Researcher: The target is profilin from Trichomonas vaginalis.

Target sequence: MENILNEMIGKCAGAAIFSHTGIVWYTTPGFYTNTNEFRNFANVFVPNSKCVYDGISFQNQVYLTLSLSDEIYIGITNTSFAIMCKCKECIVFAYDENKITYDRLKQATVQLAQKIKENNLDSQDLGK

Starting minibinder: MRVRFEKIIRLYHKDSGSLKEENVIRFIQDVSSLPKVRRQVRKLRDVVALYFGMTIRIRVYDVDTGRLLLEE

Folding the sequences together gives this model.
Amino acid sequence: MENILNEMIGKCAGAAIFSHTGIVWYTTPGFYTNTNEFRNFANVFVPNSKCVYDGISFQNQVYLTLSLSDEIYIGITNTSFAIMCKCKECIVFAYDENKITYDRLKQATVQLAQKIKENNLDSQDLGK
Amino acid sequence: MRVRFEKIIRLYHKDSGSLKEENVIRFIQDVSSLPKVRRQVRKLRDVVALYFGMTIRIRVYDVDTGRLLLEE
Repeated sequence: MENILNEMIGKCAGAAIFSHTGIVWYTTPGFYTNTNEFRNFANVFVPNSKCVYDGISFQNQVYLTLSLSDEIYIGITNTSFAIMCKCKECIVFAYDENKITYDRLKQATVQLAQKIKENNLDSQDLGK
Repeated sequence: MRVRFEKIIRLYHKDSGSLKEENVIRFIQDVSSLPKVRRQVRKLRDVVALYFGMTIRIRVYDVDTGRLLLEE
């Protein structure tokens, strides 16, 4: 289980996998946020999500919504960016504070989510 | 007032300057103040400017009249 997030270690400031109800399955070492933020992340992909205008809060910082599709959310600040990729049973979250890594981290986060979907790792057994 | 946002985000290849990716986001929002909307739109544009090879165009229309209210 930790192997799936191991490929993110060293590529970003942090990454997490959580359920569509905001329950944390896995994080990289040192990743922190509060349960309210995780719950609000889960609401990003609901129909008519207000995050397209309001943004999201992560580590008590407001991320402005850059883009939102059915499966990918991207939020930005002056110093950092966050990417969420929707899977069947979970969401993959990654962030970094180095803007130079944007393209690479976006690609890595999308690829991790695709790996989860393709290998049936996107199930309740992953989180439990 | 009800407004319609149109955000056009473009990413360009660092080496060639050619278009790599384009995303368009459209949504409707109830807003209380057009000056407040302008400030928020400008904030997003200023943040995007810090990202190399990324641009954004944001248009805001009045839903009832269809008029363009602001563009950044």

Modeller: All structures and binding effects here are computed, not measured, and may be mistaken.

Researcher: Would you expect F27->A, in the binder's second strand, to loosen its hold?

Modeller: Yes, the predicted hold loosens. F27 lies against the target's V52 and Y53, while alanine reaches only V52. New contacts from binder Q29 and V37 apparently cannot replace the ring.

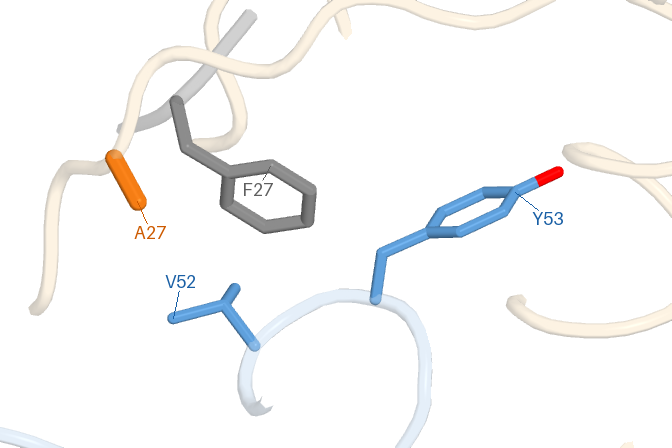
F27->A beside target V52 and Y53, with the old side chain gray, the new one orange and target residues blue. The close-ups each come from a single predicted structure, whose polar contacts are dashed; the description keeps to bonds found in a majority of the models.

Researcher: Would Q40->Y, in the binder's helix, be worth keeping?

Modeller: Yes, predicted binding improves. Glutamine hydrogen-bonds to target Y53 and rests against it. Tyrosine also rests there but bonds to the backbone of target V52, probably combining a broad surface with a polar anchor. This becomes the parent sequence, the best so far, on which further changes are made.

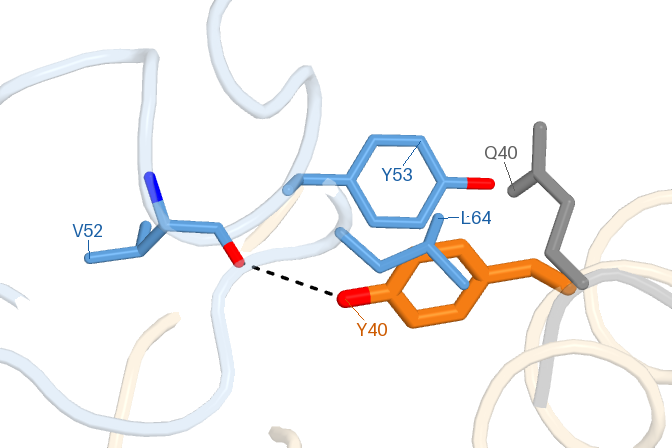
Q40->Y with target V52, Y53 and L64.

Researcher: Would K43->L, along that helix, disrupt binding?

Modeller: No, modelled binding looks undisturbed. Either side chain leans on target L64, so lysine's charge seems dispensable. The parent keeps K43.

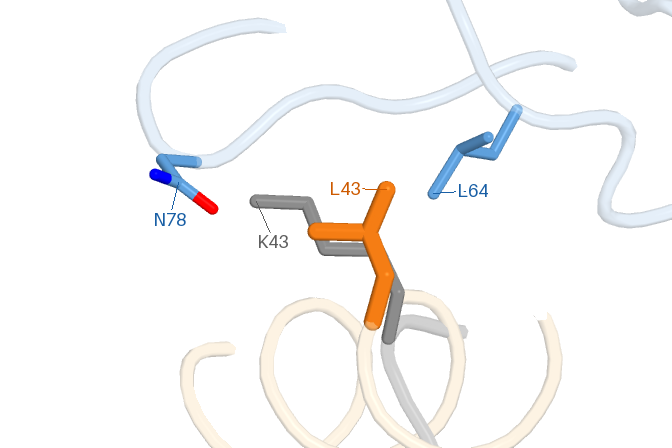
K43->L with target L64 and N78.

Researcher: Would neighbouring L44->M loosen the hold?

Modeller: No, the predicted hold is about the same. Leucine meets target L64, and flexible methionine adds L66 without evident benefit. L44 stays.

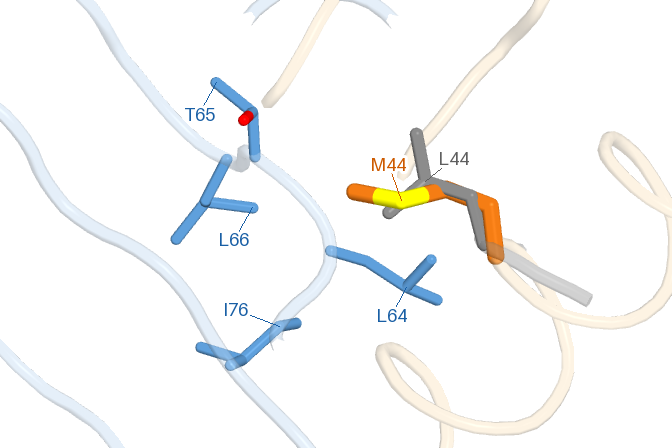
L44->M with target L64, T65, L66 and I76.

Researcher: Would I25->F + L50->K + Y51->I be worth adopting?

Modeller: No, predicted binding declines sharply, and no reliable bound arrangement emerges. In the parent, second-strand I25 touches target S67, and helical L50 touches N78 and K99. Loop residue Y51 nestles against target I76, F81 and K99 and hydrogen-bonds to the T77 and S80 backbone. Isoleucine's side chain cannot make such bonds, but any of these changes could be responsible.

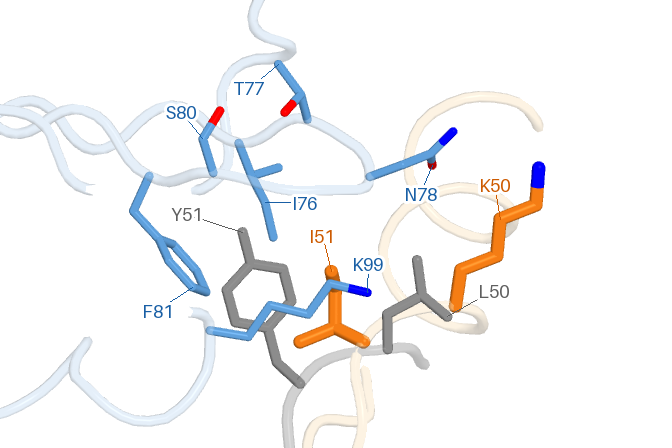
Y51->I + L50->K with target I76, T77, N78, S80, F81 and K99.

Researcher: Would Y40->L disrupt binding?

Modeller: Yes, it weakens in the prediction. Leucine still touches target Y53 but loses the bond to V52's backbone. Grease alone seems insufficient here, so Y40 stays.

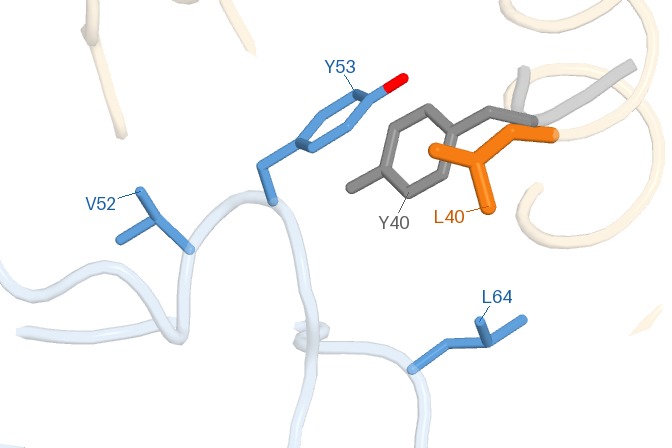
Y40->L with target V52, Y53 and L64.

Researcher: Would K7->Q, in the first strand, loosen the hold?

Modeller: No, the computed hold barely changes. Lysine hydrogen-bonds to the target backbone at V52 and T65, and glutamine keeps only the T65 bond. With other contacts shifting too, the loss seems tolerable. The parent retains K7.

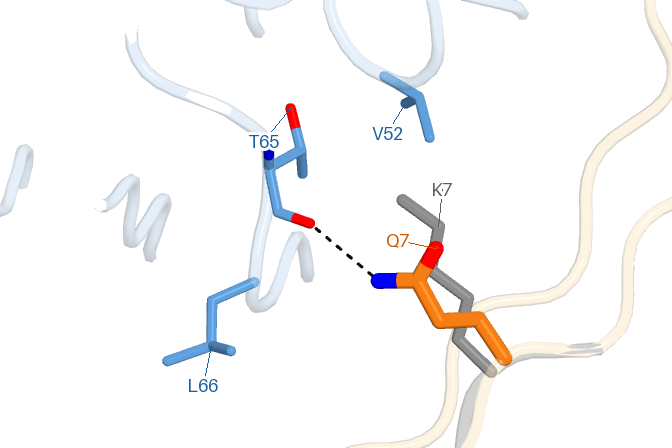
K7->Q with target V52, T65 and L66.

Researcher: Is E21->Q + Y40->F + Y51->I worth keeping?

Modeller: No, predicted binding falls steeply, with no trustworthy placement of the binder. Gone are the charge that pairs second-strand E21 with target K106 and both tyrosine hydroxyls able to bond to the target backbone. Their individual costs cannot be separated.

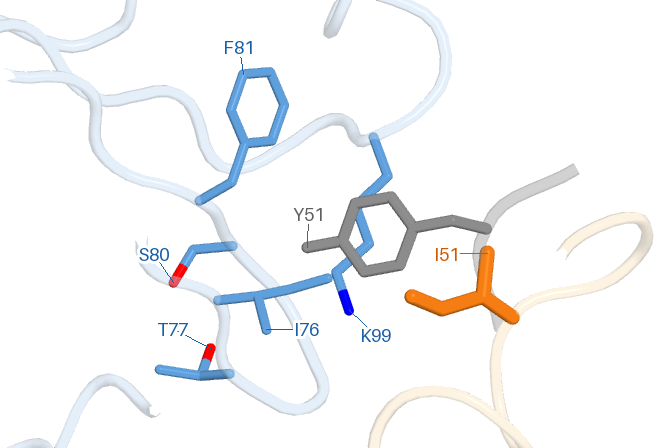
Y51->I with target I76, T77, S80, F81 and K99.

Researcher: Would L11->E + Q29->K + Y51->K disrupt binding?

Modeller: Yes, modelled binding suffers. First-strand L11 rests on target Y102; glutamate adds a hydrogen bond there and a salt bridge to K106, but approaches the negative D103. Second-strand position 29 still touches target Y53. K51 keeps target I76 and F81 and bonds to the T77 and N78 backbone, but loses K99. Charge repulsion or the missing ring may outweigh the gains.

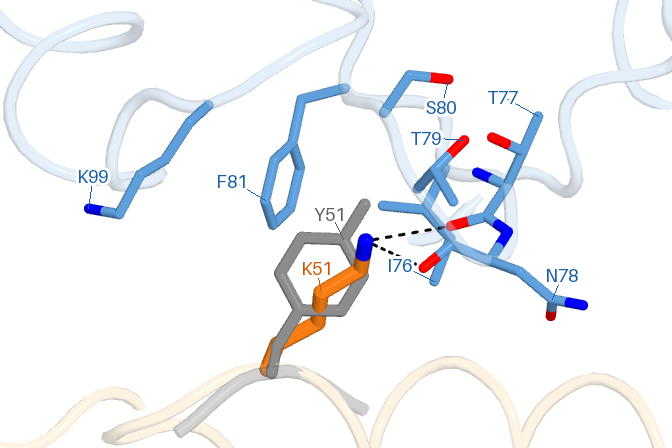
Y51->K with target I76, T77, N78, T79, S80, F81 and K99.

Researcher: Would E21->Q + K43->N + V48->S loosen the hold?

Modeller: Yes, the predicted hold is far looser. The salt bridge to target K106 becomes a neutral hydrogen bond, and the shorter N43 hardly reaches target L64. Helical V48 only grazes target L66 and I76, and serine grazes just I76. Weaker charge pairing and thinner nonpolar cover may both contribute.

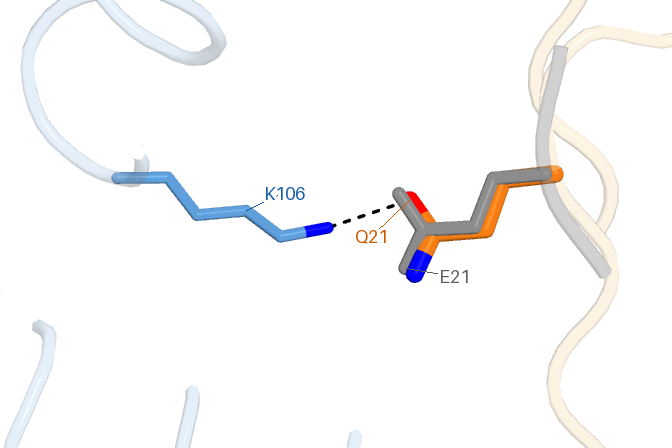
E21->Q with target K106.

Researcher: Would L44->F be worth keeping?

Modeller: Not especially; computed binding barely changes. The ring keeps target L64 and adds T65. As with methionine, extra reach brings no clear reward, so L44 remains.

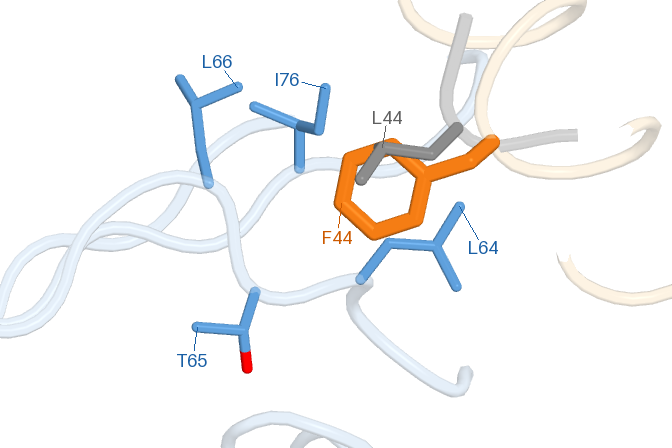
L44->F with target L64, T65, L66 and I76.

Researcher: Would E21->W + Q29->W + L50->Y disrupt binding?

Modeller: Yes, predicted binding drops. W21 gives up the salt bridge to target K106 and finds no lasting partner. W29 still meets target Y53, while Y50 keeps N78 but loses K99. The binder shifts, pulling its first-strand F5, K7 and I9 from target Y53, T65 and L66. The added bulk may fit poorly.

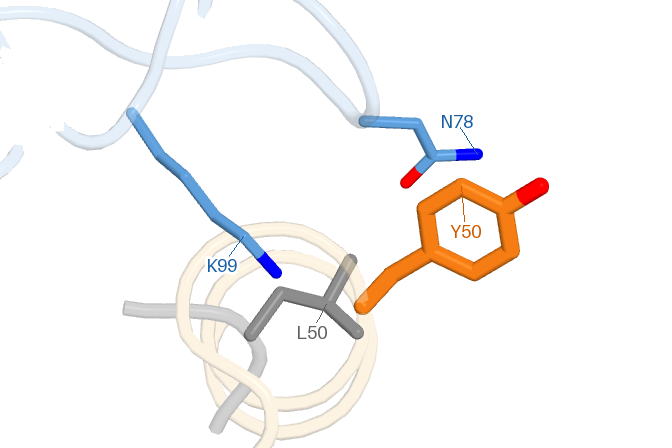
L50->Y with target N78 and K99.

Researcher: Would Q29->R + Y40->Q + V47->T loosen the hold?

Modeller: Yes, greatly, in the model. R29 leaves target Y53 for N48, and Q40 bonds to Y53 instead of V52's backbone, undoing the earlier gain. Helical V47 sits among target L64, I76, T77 and N78, whereas the more polar threonine only brushes L64. The binder shifts, and its K43 and L44 lose L64 too, suggesting an unseated helix.

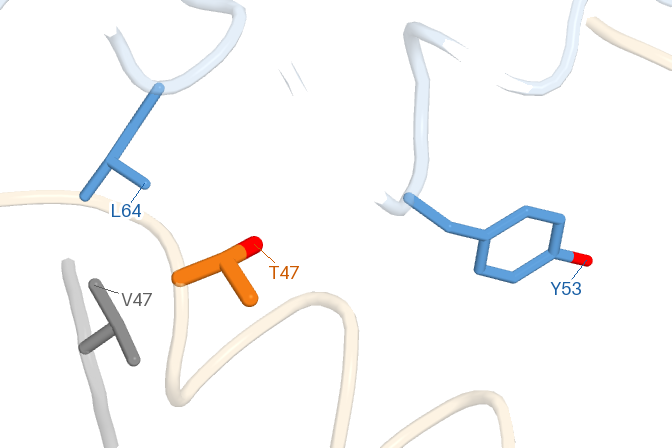
V47->T with target Y53 and L64, the old binder overlaid on the new pose.

Researcher: Would K20->A + F27->W + Y51->L be worth adopting?

Modeller: No, predicted binding declines severely. Second-strand K20 forms a salt bridge with target D103, which alanine cannot. W27 keeps target V52 but loses Y53. L51 merely skims target I76 and N78, without tyrosine's backbone bonds. Several anchors weaken together, so none takes sole blame.

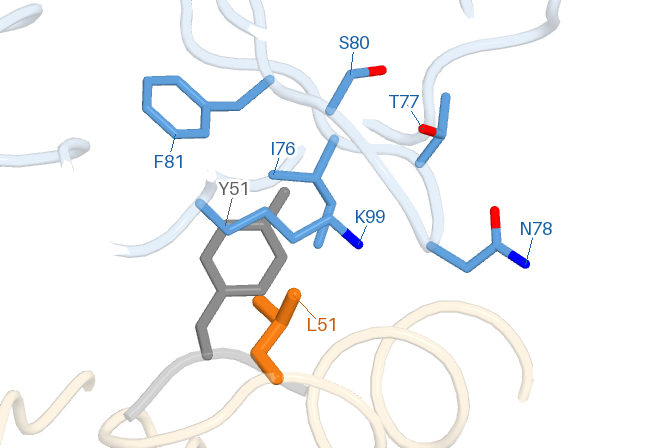
Y51->L with target I76, T77, N78, S80, F81 and K99.

Researcher: Would F5->M + I9->S + Y51->L disrupt binding?

Modeller: Yes, modelled binding is heavily disrupted. In the first strand, M5 scarcely reaches target Y53, where phenylalanine sat, and S9 abandons isoleucine's contact with L66. L51 touches target I76 and N78 through S80 but makes no backbone bonds. The binder moves and loses its salt bridge to target D103; a new one from binder E22 to K106 apparently cannot compensate.

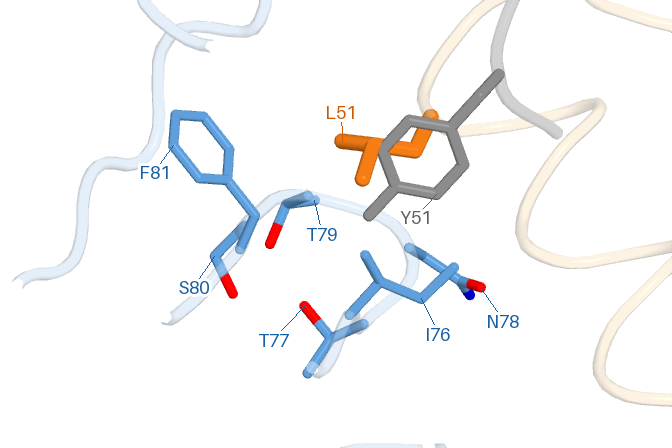
Y51->L with target I76 through F81, the old binder overlaid on the new pose.

Researcher: Would N23->K, in the second strand, loosen the hold?

Modeller: Yes, the predicted hold loosens. Asparagine only grazes target K106, and lysine brings a positive charge near it, so repulsion is a likely cause. Binder F5 and F27 also lose target Y53.

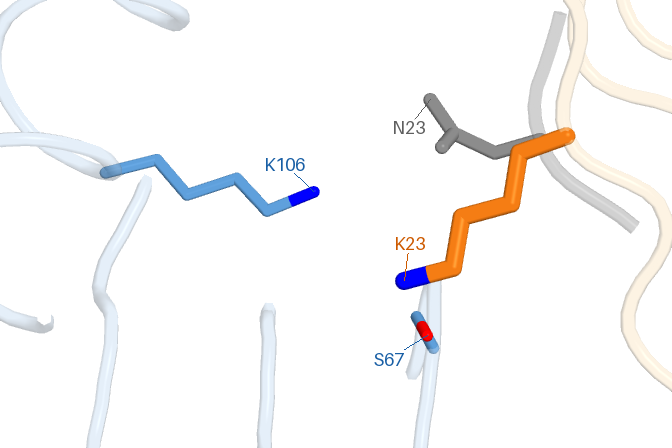
N23->K with target S67 and K106, the old binder overlaid on the new pose.

Researcher: Would I25->L + F27->Y + Y51->H be worth keeping?

Modeller: Yes, predicted binding improves. L25 extends from target S67 to V52 and L68. Y27 keeps the ring against target V52 and Y53 and adds a bond to V52's backbone. H51 keeps target I76 and F81, trades K99 for T79, and bonds to the backbone of T77 and N78 rather than T77 and S80. Rings that also hydrogen-bond seem to suit both sites, though the credit belongs to the set. All three changes enter the parent sequence.

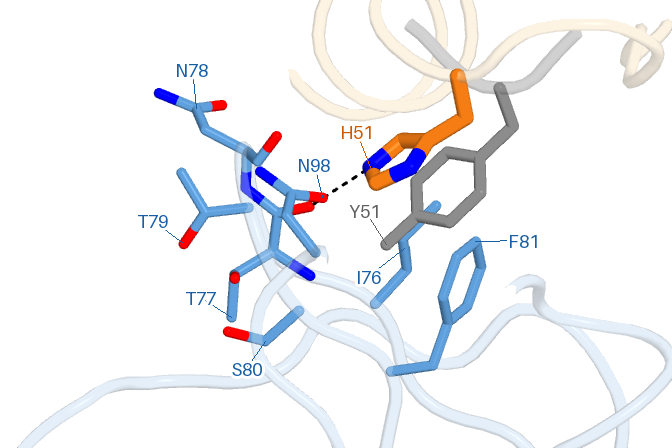
Y51->H with target I76 through F81 and N98.

Researcher: Which design is best overall?

Modeller: That one, carrying I25->L + F27->Y + Q40->Y + Y51->H. It is predicted to bind far better than the start, with a confidently modelled interface.

Final sequence: MRVRFEKIIRLYHKDSGSLKEENVLRYIQDVSSLPKVRRYVRKLRDVVALHFGMTIRIRVYDVDTGRLLLEE

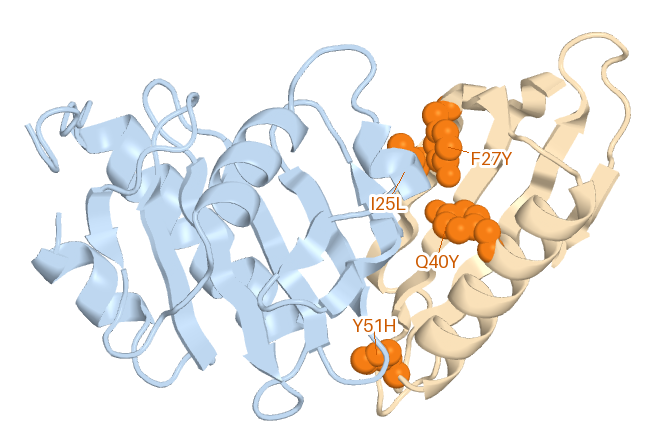
The final complex, with the target pale blue, the binder pale orange and side chains differing from the start as orange spheres.

Researcher: What does this target want from a binder?

Modeller: Around target V52 and Y53, the predictions favor aromatic rings at binder 5, 27 and 40, with tyrosines at 27 and 40 bonding to V52's backbone. Position 40 has the most direct support.

Across the target's strands and on to Y102, they favor nonpolar side chains at binder 9, 11, 25, 47 and 54, while 43 and 44 tolerate some variety. Beside target I76 and F81, binder 51 appears to need a ring that can hydrogen-bond to the backbone, such as histidine or tyrosine, though it is never changed alone. Binder K20 and E21 supply opposite charges for target D103 and K106.

The predictions argue against alanine at 27, leucine at 40 and positive charge at 23. Less certainly, because the evidence comes from combined changes, they discourage leucine or isoleucine at 51, polar replacements at 9 and 47, and giving up either salt bridge.